A methionine, with its flexible, sulfur-bearing side chain, sits among the glutamates, lysines and nonpolar residues of a largely helical surface. That surface belongs to the target, the bacteriophage CI repressor N-terminal domain-containing protein from Thiovulum sp. ES, and the binder is a nanobody. All structures and binding effects described here are predicted by computation, not measured in a laboratory.

Target sequence: MEQKEENLVKKTCRELKITQKELAEMMGVNAITPSQWITKNSIPEWADKFMNLILENKKIKTLLTHLNI

Starting nanobody: EVQLVESGGGLVQPGGSLRLSCAASGFNVENWAVAWFRQAPGKEREGVSGINDLLGSIYYADSVKGRFTISSDNAKNTVYLQMNSLRPEDTAVYYCARLPGFGLPSASESLYAYWGKGTLVTVSS

Backbone model:
């Protein structure tokens, strides 16, 4: 089975319509840190969980809006 | 560059209504905690209402509950404060602010890093 290669930093920036600099500000890290996570293909566990929780929350909020709840 | 510009202030009679606008640039209002504060003459600045649309979180100060409504228009990148049943004690300069990091909106002004210049609301006969 071929491995998926979507980088979580890029996905998060795309879904929230933000730059990597804005993401860094949201997460309280250095402005270049998200690009370093991409370049090194290595995301700390806390950052991985943070981004995934935000994305899941956005999916739920979008779903609730479409269901008029 | 993060910027916040308030508008919609003016003179209104007690019992009247006004809608304040906070036009934002440099960030998408839907993803951040944005709040309204107000400062009456001779008083400390106090939290009025705040919203983080992504988190589905809204708060109101007890003094404005039931009279004020906060909302966002993400297409216009603007946060609104609809103020109904206005009272003379609502007279103040109203400020729009954003947190520096991700989080829930708070009434604590010291947590906010980006501020507009304010818009004056006068409620008087």
């Amino acid at each position: 089975m071929e491995q998926k290669e979507e980088n979580l930093v890029k996905k998060t920036c795309r879904e929230l319509k933000i730059t990597q600099k804005e993401l860094a500000e949201m997460m309280g890290v250095n402005a270049i840190t998200p690009s370093q996570w991409i370049t090194k293909n290595s995301i700390p566990e806390w950052a991985d969980k943070f981004m995934n929780l935000i994305l899941e929350n956005k999916k739920i909020k979008t779903l609730l809006t479409h269901l008029n709840i | 560059e993060v910027q916040l510009v308030e508008s919609g202030g003016g003179l209104v009679q007690p019992g009247g209504s006004l809608r304040l606008s906070c036009a934002a640039s440099g960030f998408n209002v839907e993803n951040w905690a944005v709040a309204w504060f107000r400062q009456a003459p001779g008083k400390e600045r106090e939290g009025v209402s705040g919203i983080n649309d992504l988190l589905g979180s809204i708060y109101y100060a007890d003094s404005v509950k039931g009279r004020f409504t906060i909302s966002s228009d993400n297409a216009k990148n603007t946060v609104y404060l609809q103020m109904n049943s206005l009272r003379p004690e609502d007279t103040a300069v109203y400020y729009c602010a954003r947190l520096p990091g991700f989080g829930l909106p708070s009434a604590s002004e010291s947590l906010y890093a980006y501020w507009g210049k304010g818009t004056l609301v006068t409620v008087s006969s």

Each step mutates the best design so far, and every mutation is in the binder.

## Step 1: Phe27Arg and Gly101Tyr

Phe27Arg puts a charge in CDR1, and Gly101Tyr adds a ring to CDR3. The starting design has no reliable placement on the target, so neither old residue has assignable contacts. The variant ranks worse and is discarded. Its placement is also uncertain, leaving the decline unexplained.

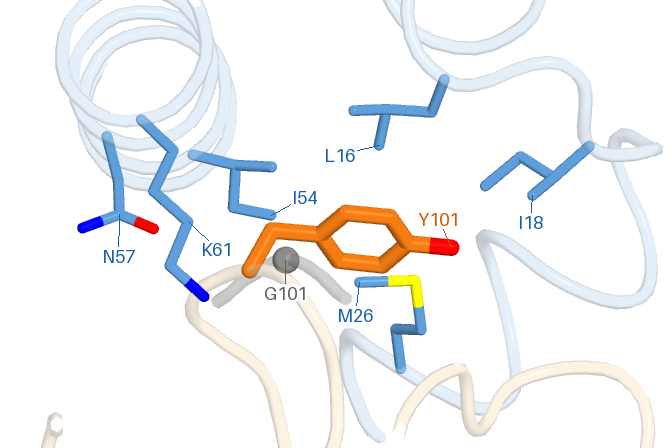
Gly101Tyr, with the old binder laid onto the new pose, shows the old side chain in gray, the new in orange and target residues, including Met26 and Ile54, in blue. These views use one predicted model apiece and draw its polar contacts as dashes; the description keeps to bonds found in a majority of the models.

## Step 2: Asn28Leu and Leu104Pro

Asn28Leu in CDR1 and Leu104Pro in CDR3 likewise replace residues without defined contacts. The design ranks better, and both mutations are kept. It now docks credibly, with Leu28 against target Lys17 and Pro104 making no lasting contact. Leucine may suit the lysine's hydrocarbon stem, and proline may stiffen the loop, but their contributions cannot be separated.

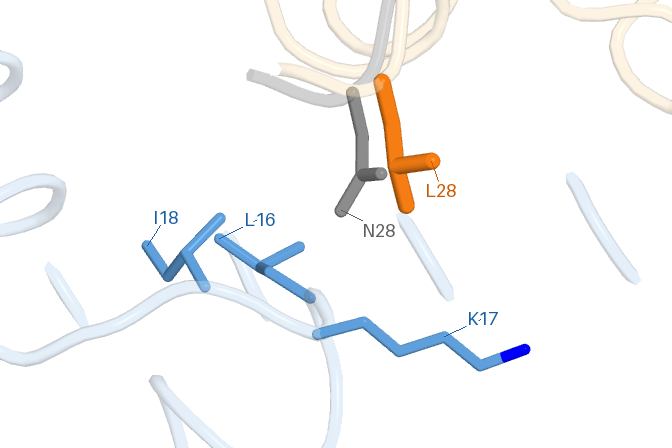
Asn28Leu is shown beside target Leu16, Lys17 and Ile18.

## Step 3: Trp32Leu and Tyr114Asn

Trp32Leu removes a CDR1 ring lying against target Glu25 and Met26, while Tyr114Asn removes a CDR3 side chain that touches and hydrogen-bonds to Glu25. The result ranks far worse. No reliable placement survives, perhaps because the smaller residues cannot cover this stretch of helix.

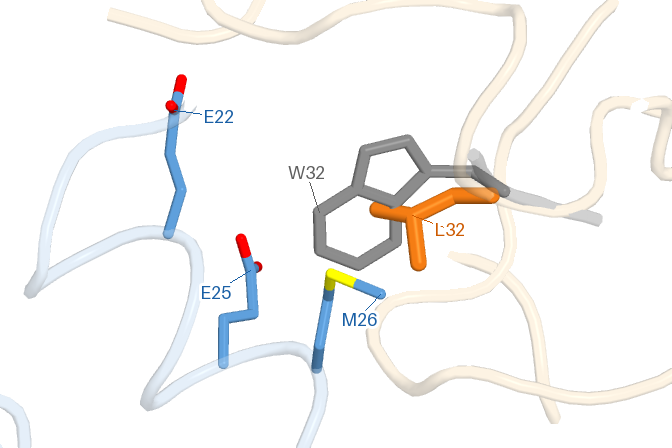
Trp32Leu appears with target Glu22, Glu25 and Met26.

## Step 4: Asp53Tyr and Leu54Thr

In CDR2, Asp53Tyr replaces the salt-bridge partner of target Lys61, and Leu54Thr shortens a side chain resting on target Leu16 and Lys58. This pair ranks far worse, and the docking becomes uncertain. Loss of the charge pair, the nonpolar contact or both could be responsible.

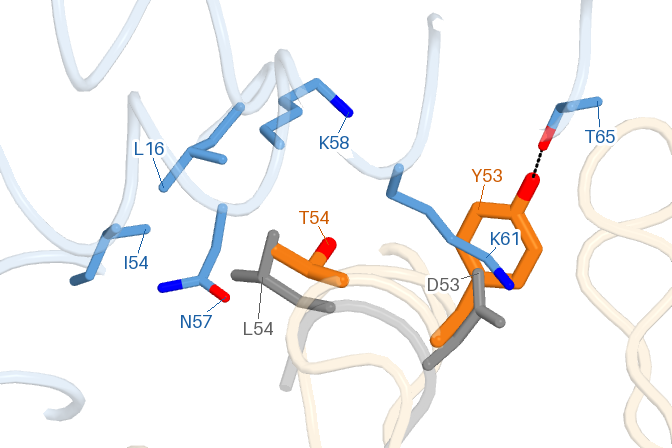
Leu54Thr and Asp53Tyr are drawn with target residues including Leu16, Lys58 and Lys61.

## Step 5: Asp53Trp

Asp53Trp alone replaces the aspartate that pairs with target Lys61. The design ranks far better and becomes the best so far. Trp53 lies against Lys61 and makes a backbone hydrogen bond with it, although binder Leu54 loses its contact with target Leu16. A broad ring along the lysine's stem probably offers more than a salt bridge that must compete with water.

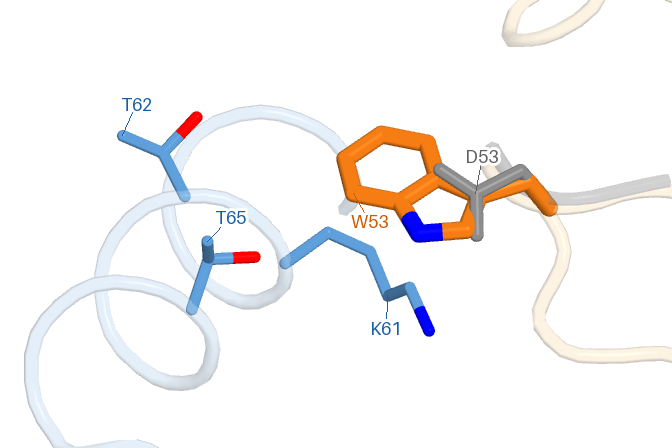
Asp53Trp is shown near target Lys61, Thr62 and Thr65.

## Step 6: Trp53Ser and Leu99Gly

Trp53Ser takes the ring away from target Lys61, and Leu99Gly strips a CDR3 side chain with no persistent target contact. Together they rank far worse. The binder has no dependable position, which may reflect lost packing, a loosened CDR3 or both.

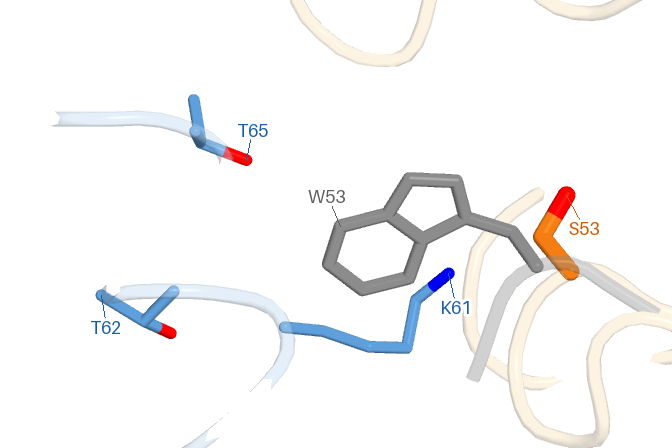
Trp53Ser appears beside target Lys61, Thr62 and Thr65.

## Step 7: Leu28Ile and Leu55Val

Leu28Ile alters the residue against target Lys17, and Leu55Val a CDR2 residue that grazes target Asn57. The variant ranks far worse. Both contacts persist, and binder Trp32 even gains one with target Glu22, so contacts do not explain the drop. Both new side chains branch next to the backbone, which might strain the loops.

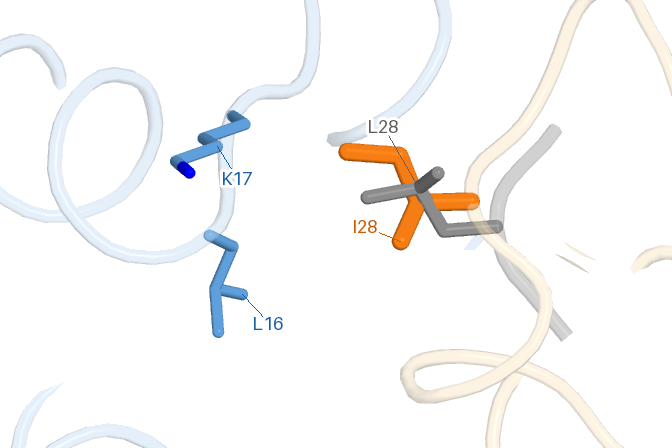
Leu28Ile is drawn with target Leu16 and Lys17.

## Step 8: Trp53Leu and Gly101Phe

Trp53Leu shrinks the partner of target Lys61, while Gly101Phe enlarges a residue that brushes target Glu25 and Met26. The combination ranks far worse. Leu53 scarcely reaches Lys61, and Phe101 touches no more than glycine does. Binder Trp32 gains packing and a hydrogen bond with target Glu22, apparently too little to offset the lost indole or the added CDR3 bulk.

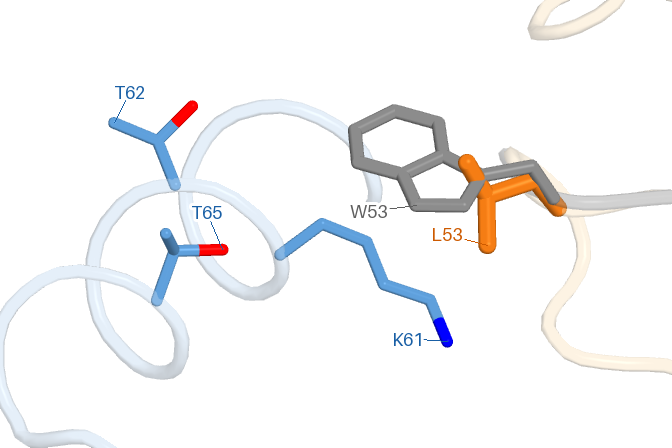
Trp53Leu is shown with target Lys61, Thr62 and Thr65.

## Step 9: Arg98Gln

Arg98Gln neutralizes the CDR3 residue that forms a salt bridge with target Glu25. This single mutation ranks far worse. Gln98 finds no stable partner on the target, and binder Trp32 and Tyr114 both stop packing against Glu25. The arginine therefore seems both to match the glutamate's charge and to hold it against the two rings.

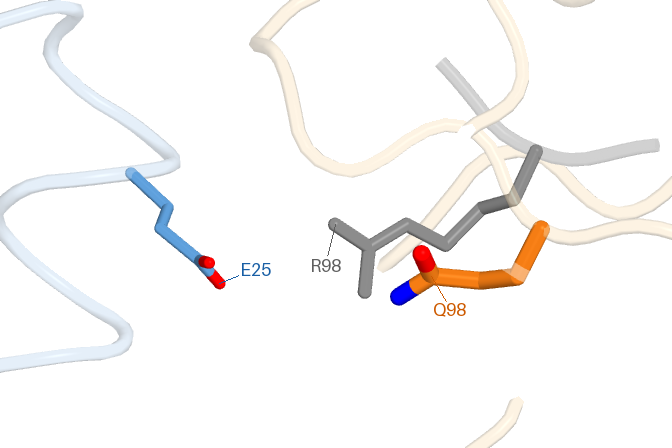
Arg98Gln appears beside target Glu25.

## Step 10: Trp53Glu

Trp53Glu puts an acid in place of the ring on target Lys61. It ranks far worse. Glu53 keeps the backbone hydrogen bond but loses the packing and forms no salt bridge, suggesting that tryptophan's value lies in the surface it covers.

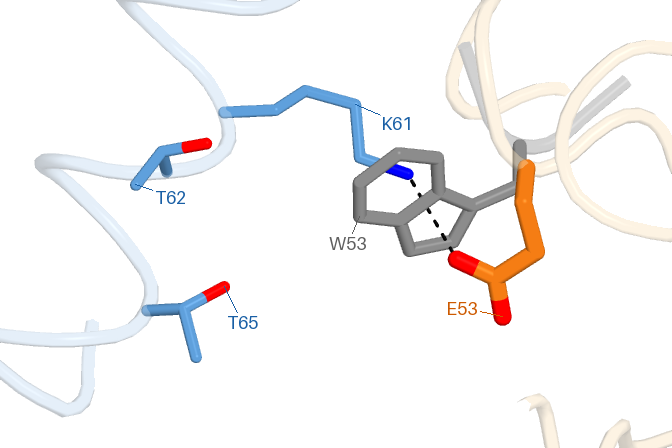
Trp53Glu is drawn near target Lys61, Thr62 and Thr65.

## Step 11: Ser106Asn and Ala113Gly

Ser106Asn and Ala113Gly change two CDR3 residues that make no sustained contact with the target. The design ranks far worse and can no longer be placed reliably. Direct contacts offer no explanation, though a change in loop shape is possible.

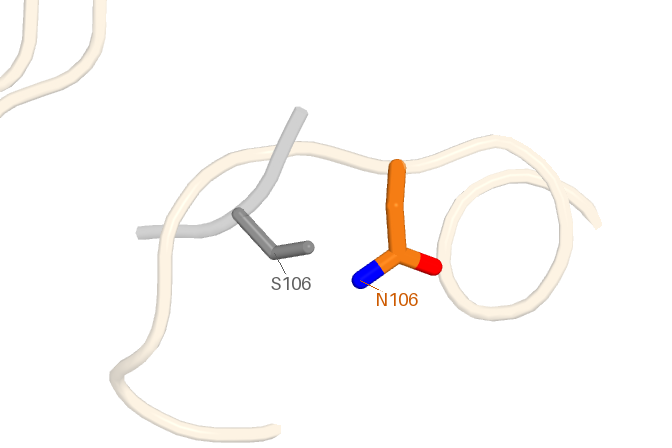
Ser106Asn is shown with the variant laid onto the earlier design's pose and no target residue close enough to draw.

## Step 12: Pro100Phe and Gly101Tyr

Pro100Phe and Gly101Tyr put aromatic rings at adjacent CDR3 positions, both in light contact with target Glu25 and Met26. The pair ranks far worse. Phe100 only grazes Glu25, Tyr101 gains nothing over glycine, and binder Tyr114 loses its packing on Glu25. The added bulk may disturb neighbors without finding a surface of its own.

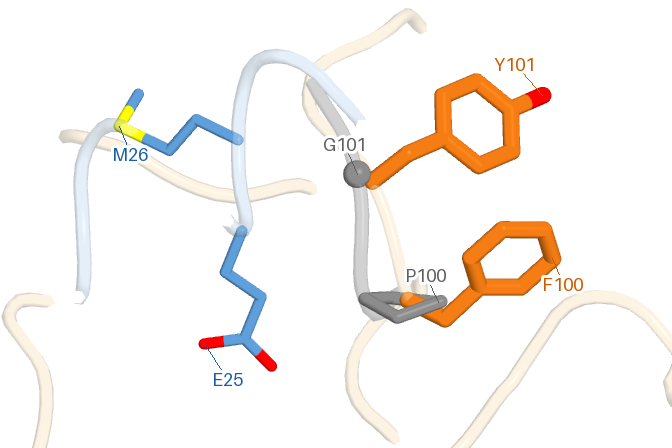
Pro100Phe and Gly101Tyr appear with target Glu25 and Met26.

## Step 13: Trp32Phe and Phe102Leu

Trp32Phe trims the ring over target Glu25 and Met26. Phe102Leu replaces a CDR3 residue that nestles against target Met26, Phe50 and Ile54 and shares a backbone-to-backbone hydrogen bond with Met26. The variant ranks far worse, with no trustworthy docking. Both mutations shrink side chains around the methionine, so nonpolar character alone is probably insufficient in at least one of these positions.

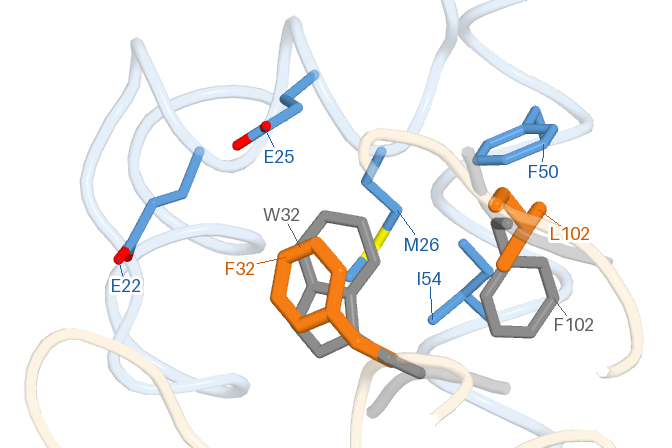
Phe102Leu and Trp32Phe are shown among target Glu22, Glu25, Met26, Phe50 and Ile54.

## Step 14: Glu30Asp and Pro100His

Glu30Asp shortens the CDR1 acid paired with target Lys58, and Pro100His replaces the proline skimming target Glu25 and Met26. This design ranks worse. Asp30 just brushes Lys58 and His100 just brushes Glu25, while binder Trp32 gains packing and a hydrogen bond with target Glu22. Aspartate seems too short for the salt bridge, though histidine may share the blame.

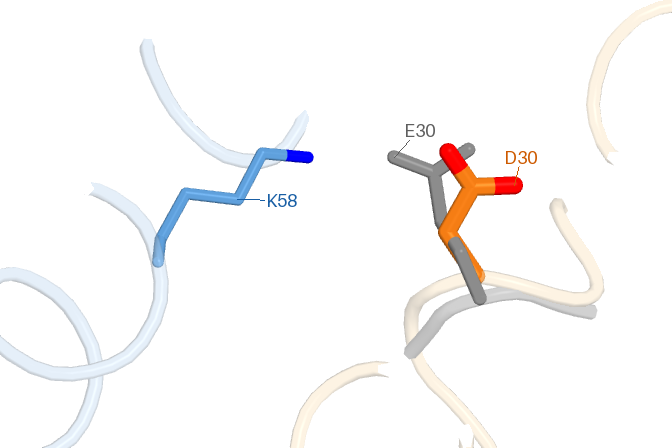
Glu30Asp is drawn beside target Lys58.

## Step 15: Phe102His

Phe102His changes only the ring that meets target Met26, Phe50 and Ile54. The mutant ranks far worse, and its placement becomes uncertain. The smaller, polar imidazole is probably costly to bury against these nonpolar side chains.

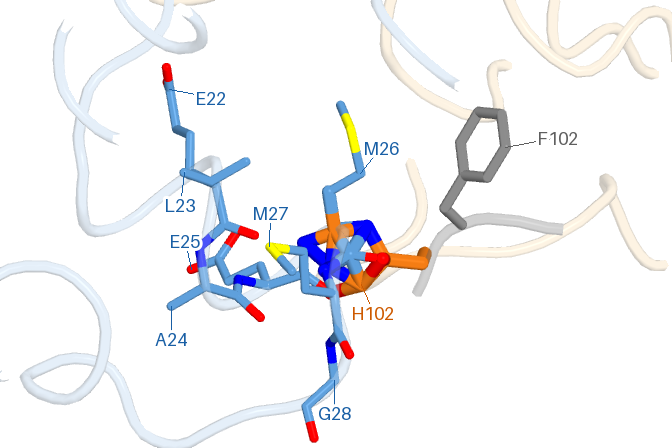
Phe102His appears with the target stretch from Glu22 to Gly28.

## Step 16: Phe27Val and Gly101Ala

Phe27Val replaces a ring that lightly touches target Glu22, and Gly101Ala adds a methyl group where glycine skims target Glu25 and Met26. The result ranks far worse and lacks a reliable binding position. Such marginal contacts explain little, but either original residue may support its loop's shape.

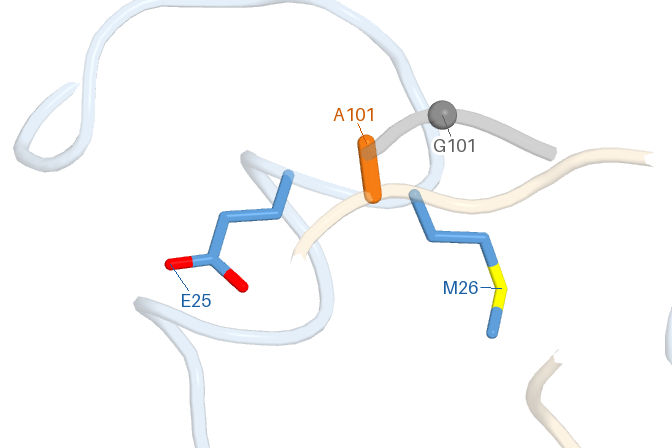
Gly101Ala is shown near target Glu25 and Met26.

## Step 17: Pro100Gly and Ser108Pro

Pro100Gly removes the proline brushing target Glu25 and Met26, and Ser108Pro introduces one at a CDR3 position without lasting target contact. The design ranks better, and both mutations are kept. Gly100 only grazes Glu25, and Pro108 has no stable contact. Elsewhere, binder Trp32 gains packing and a hydrogen bond with target Glu22, and binder Leu54 regains target Leu16. Redistributing the loop's flexibility may help the binder settle, but neither mutation is isolated, and the Glu22 contacts also occur in designs that rank worse.

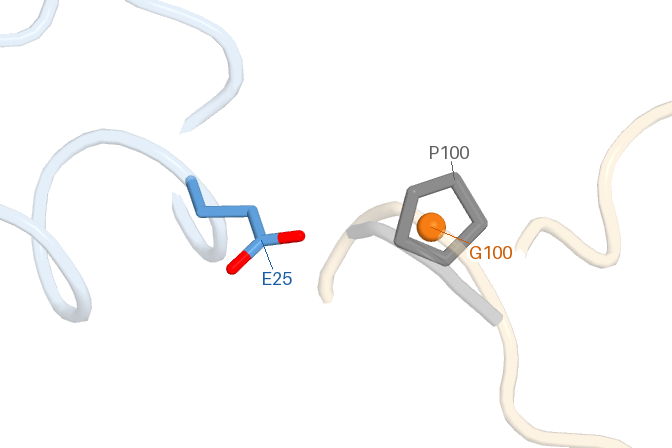
Pro100Gly is drawn beside target Glu25.

## The resulting design

The design from step 17 is the best overall. It carries Asn28Leu, Asp53Trp, Pro100Gly, Leu104Pro and Ser108Pro, ranks far better than the start, and has a confidently predicted interface.

Final sequence: EVQLVESGGGLVQPGGSLRLSCAASGFLVENWAVAWFRQAPGKEREGVSGINWLLGSIYYADSVKGRFTISSDNAKNTVYLQMNSLRPEDTAVYYCARLGGFGPPSAPESLYAYWGKGTLVTVSS

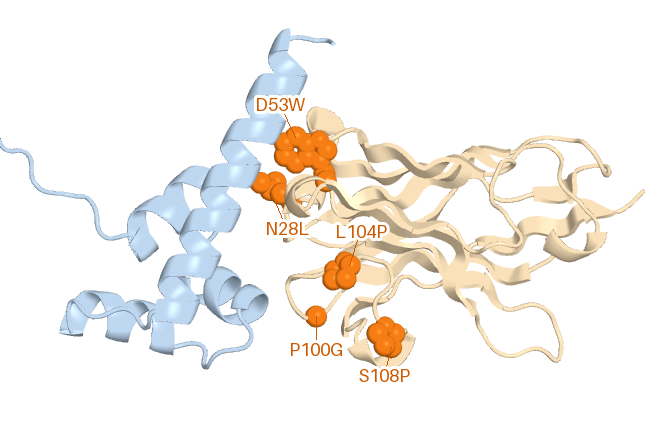
The whole final complex shows the target in pale blue and the binder in pale orange, with side chains that differ from the start as orange spheres.

## What this target wants

The predictions favor aromatic cover around target Glu25 and Met26. Binder Phe102 supplies a nonpolar ring for target Met26, Phe50 and Ile54, while binder Trp32 spans target Glu22, Glu25 and Met26. Glu25 also takes a positive charge from binder Arg98 and a hydrogen bond from binder Tyr114.

The target's lysines are met in different ways: Lys61 by the broad ring of Trp53, Lys17 by aliphatic Leu28, and Lys58 by the long acid Glu30. Binder Leu54 adds packing against target Leu16, Ile54, Asn57 and Lys58, and binder Asn31 hydrogen-bonds to the backbone of Leu16.

Single mutations give the firmest guidance: the predictions disfavor an acid at binder position 53, loss of charge at 98 and a polar ring at 102. Paired mutations argue more tentatively against shrinking Glu30 or Trp32, adding bulk at 100 or 101, and branching near the backbone at 28, 54 or 55. Even CDR3 residues that do not touch the target cannot be assumed free to change.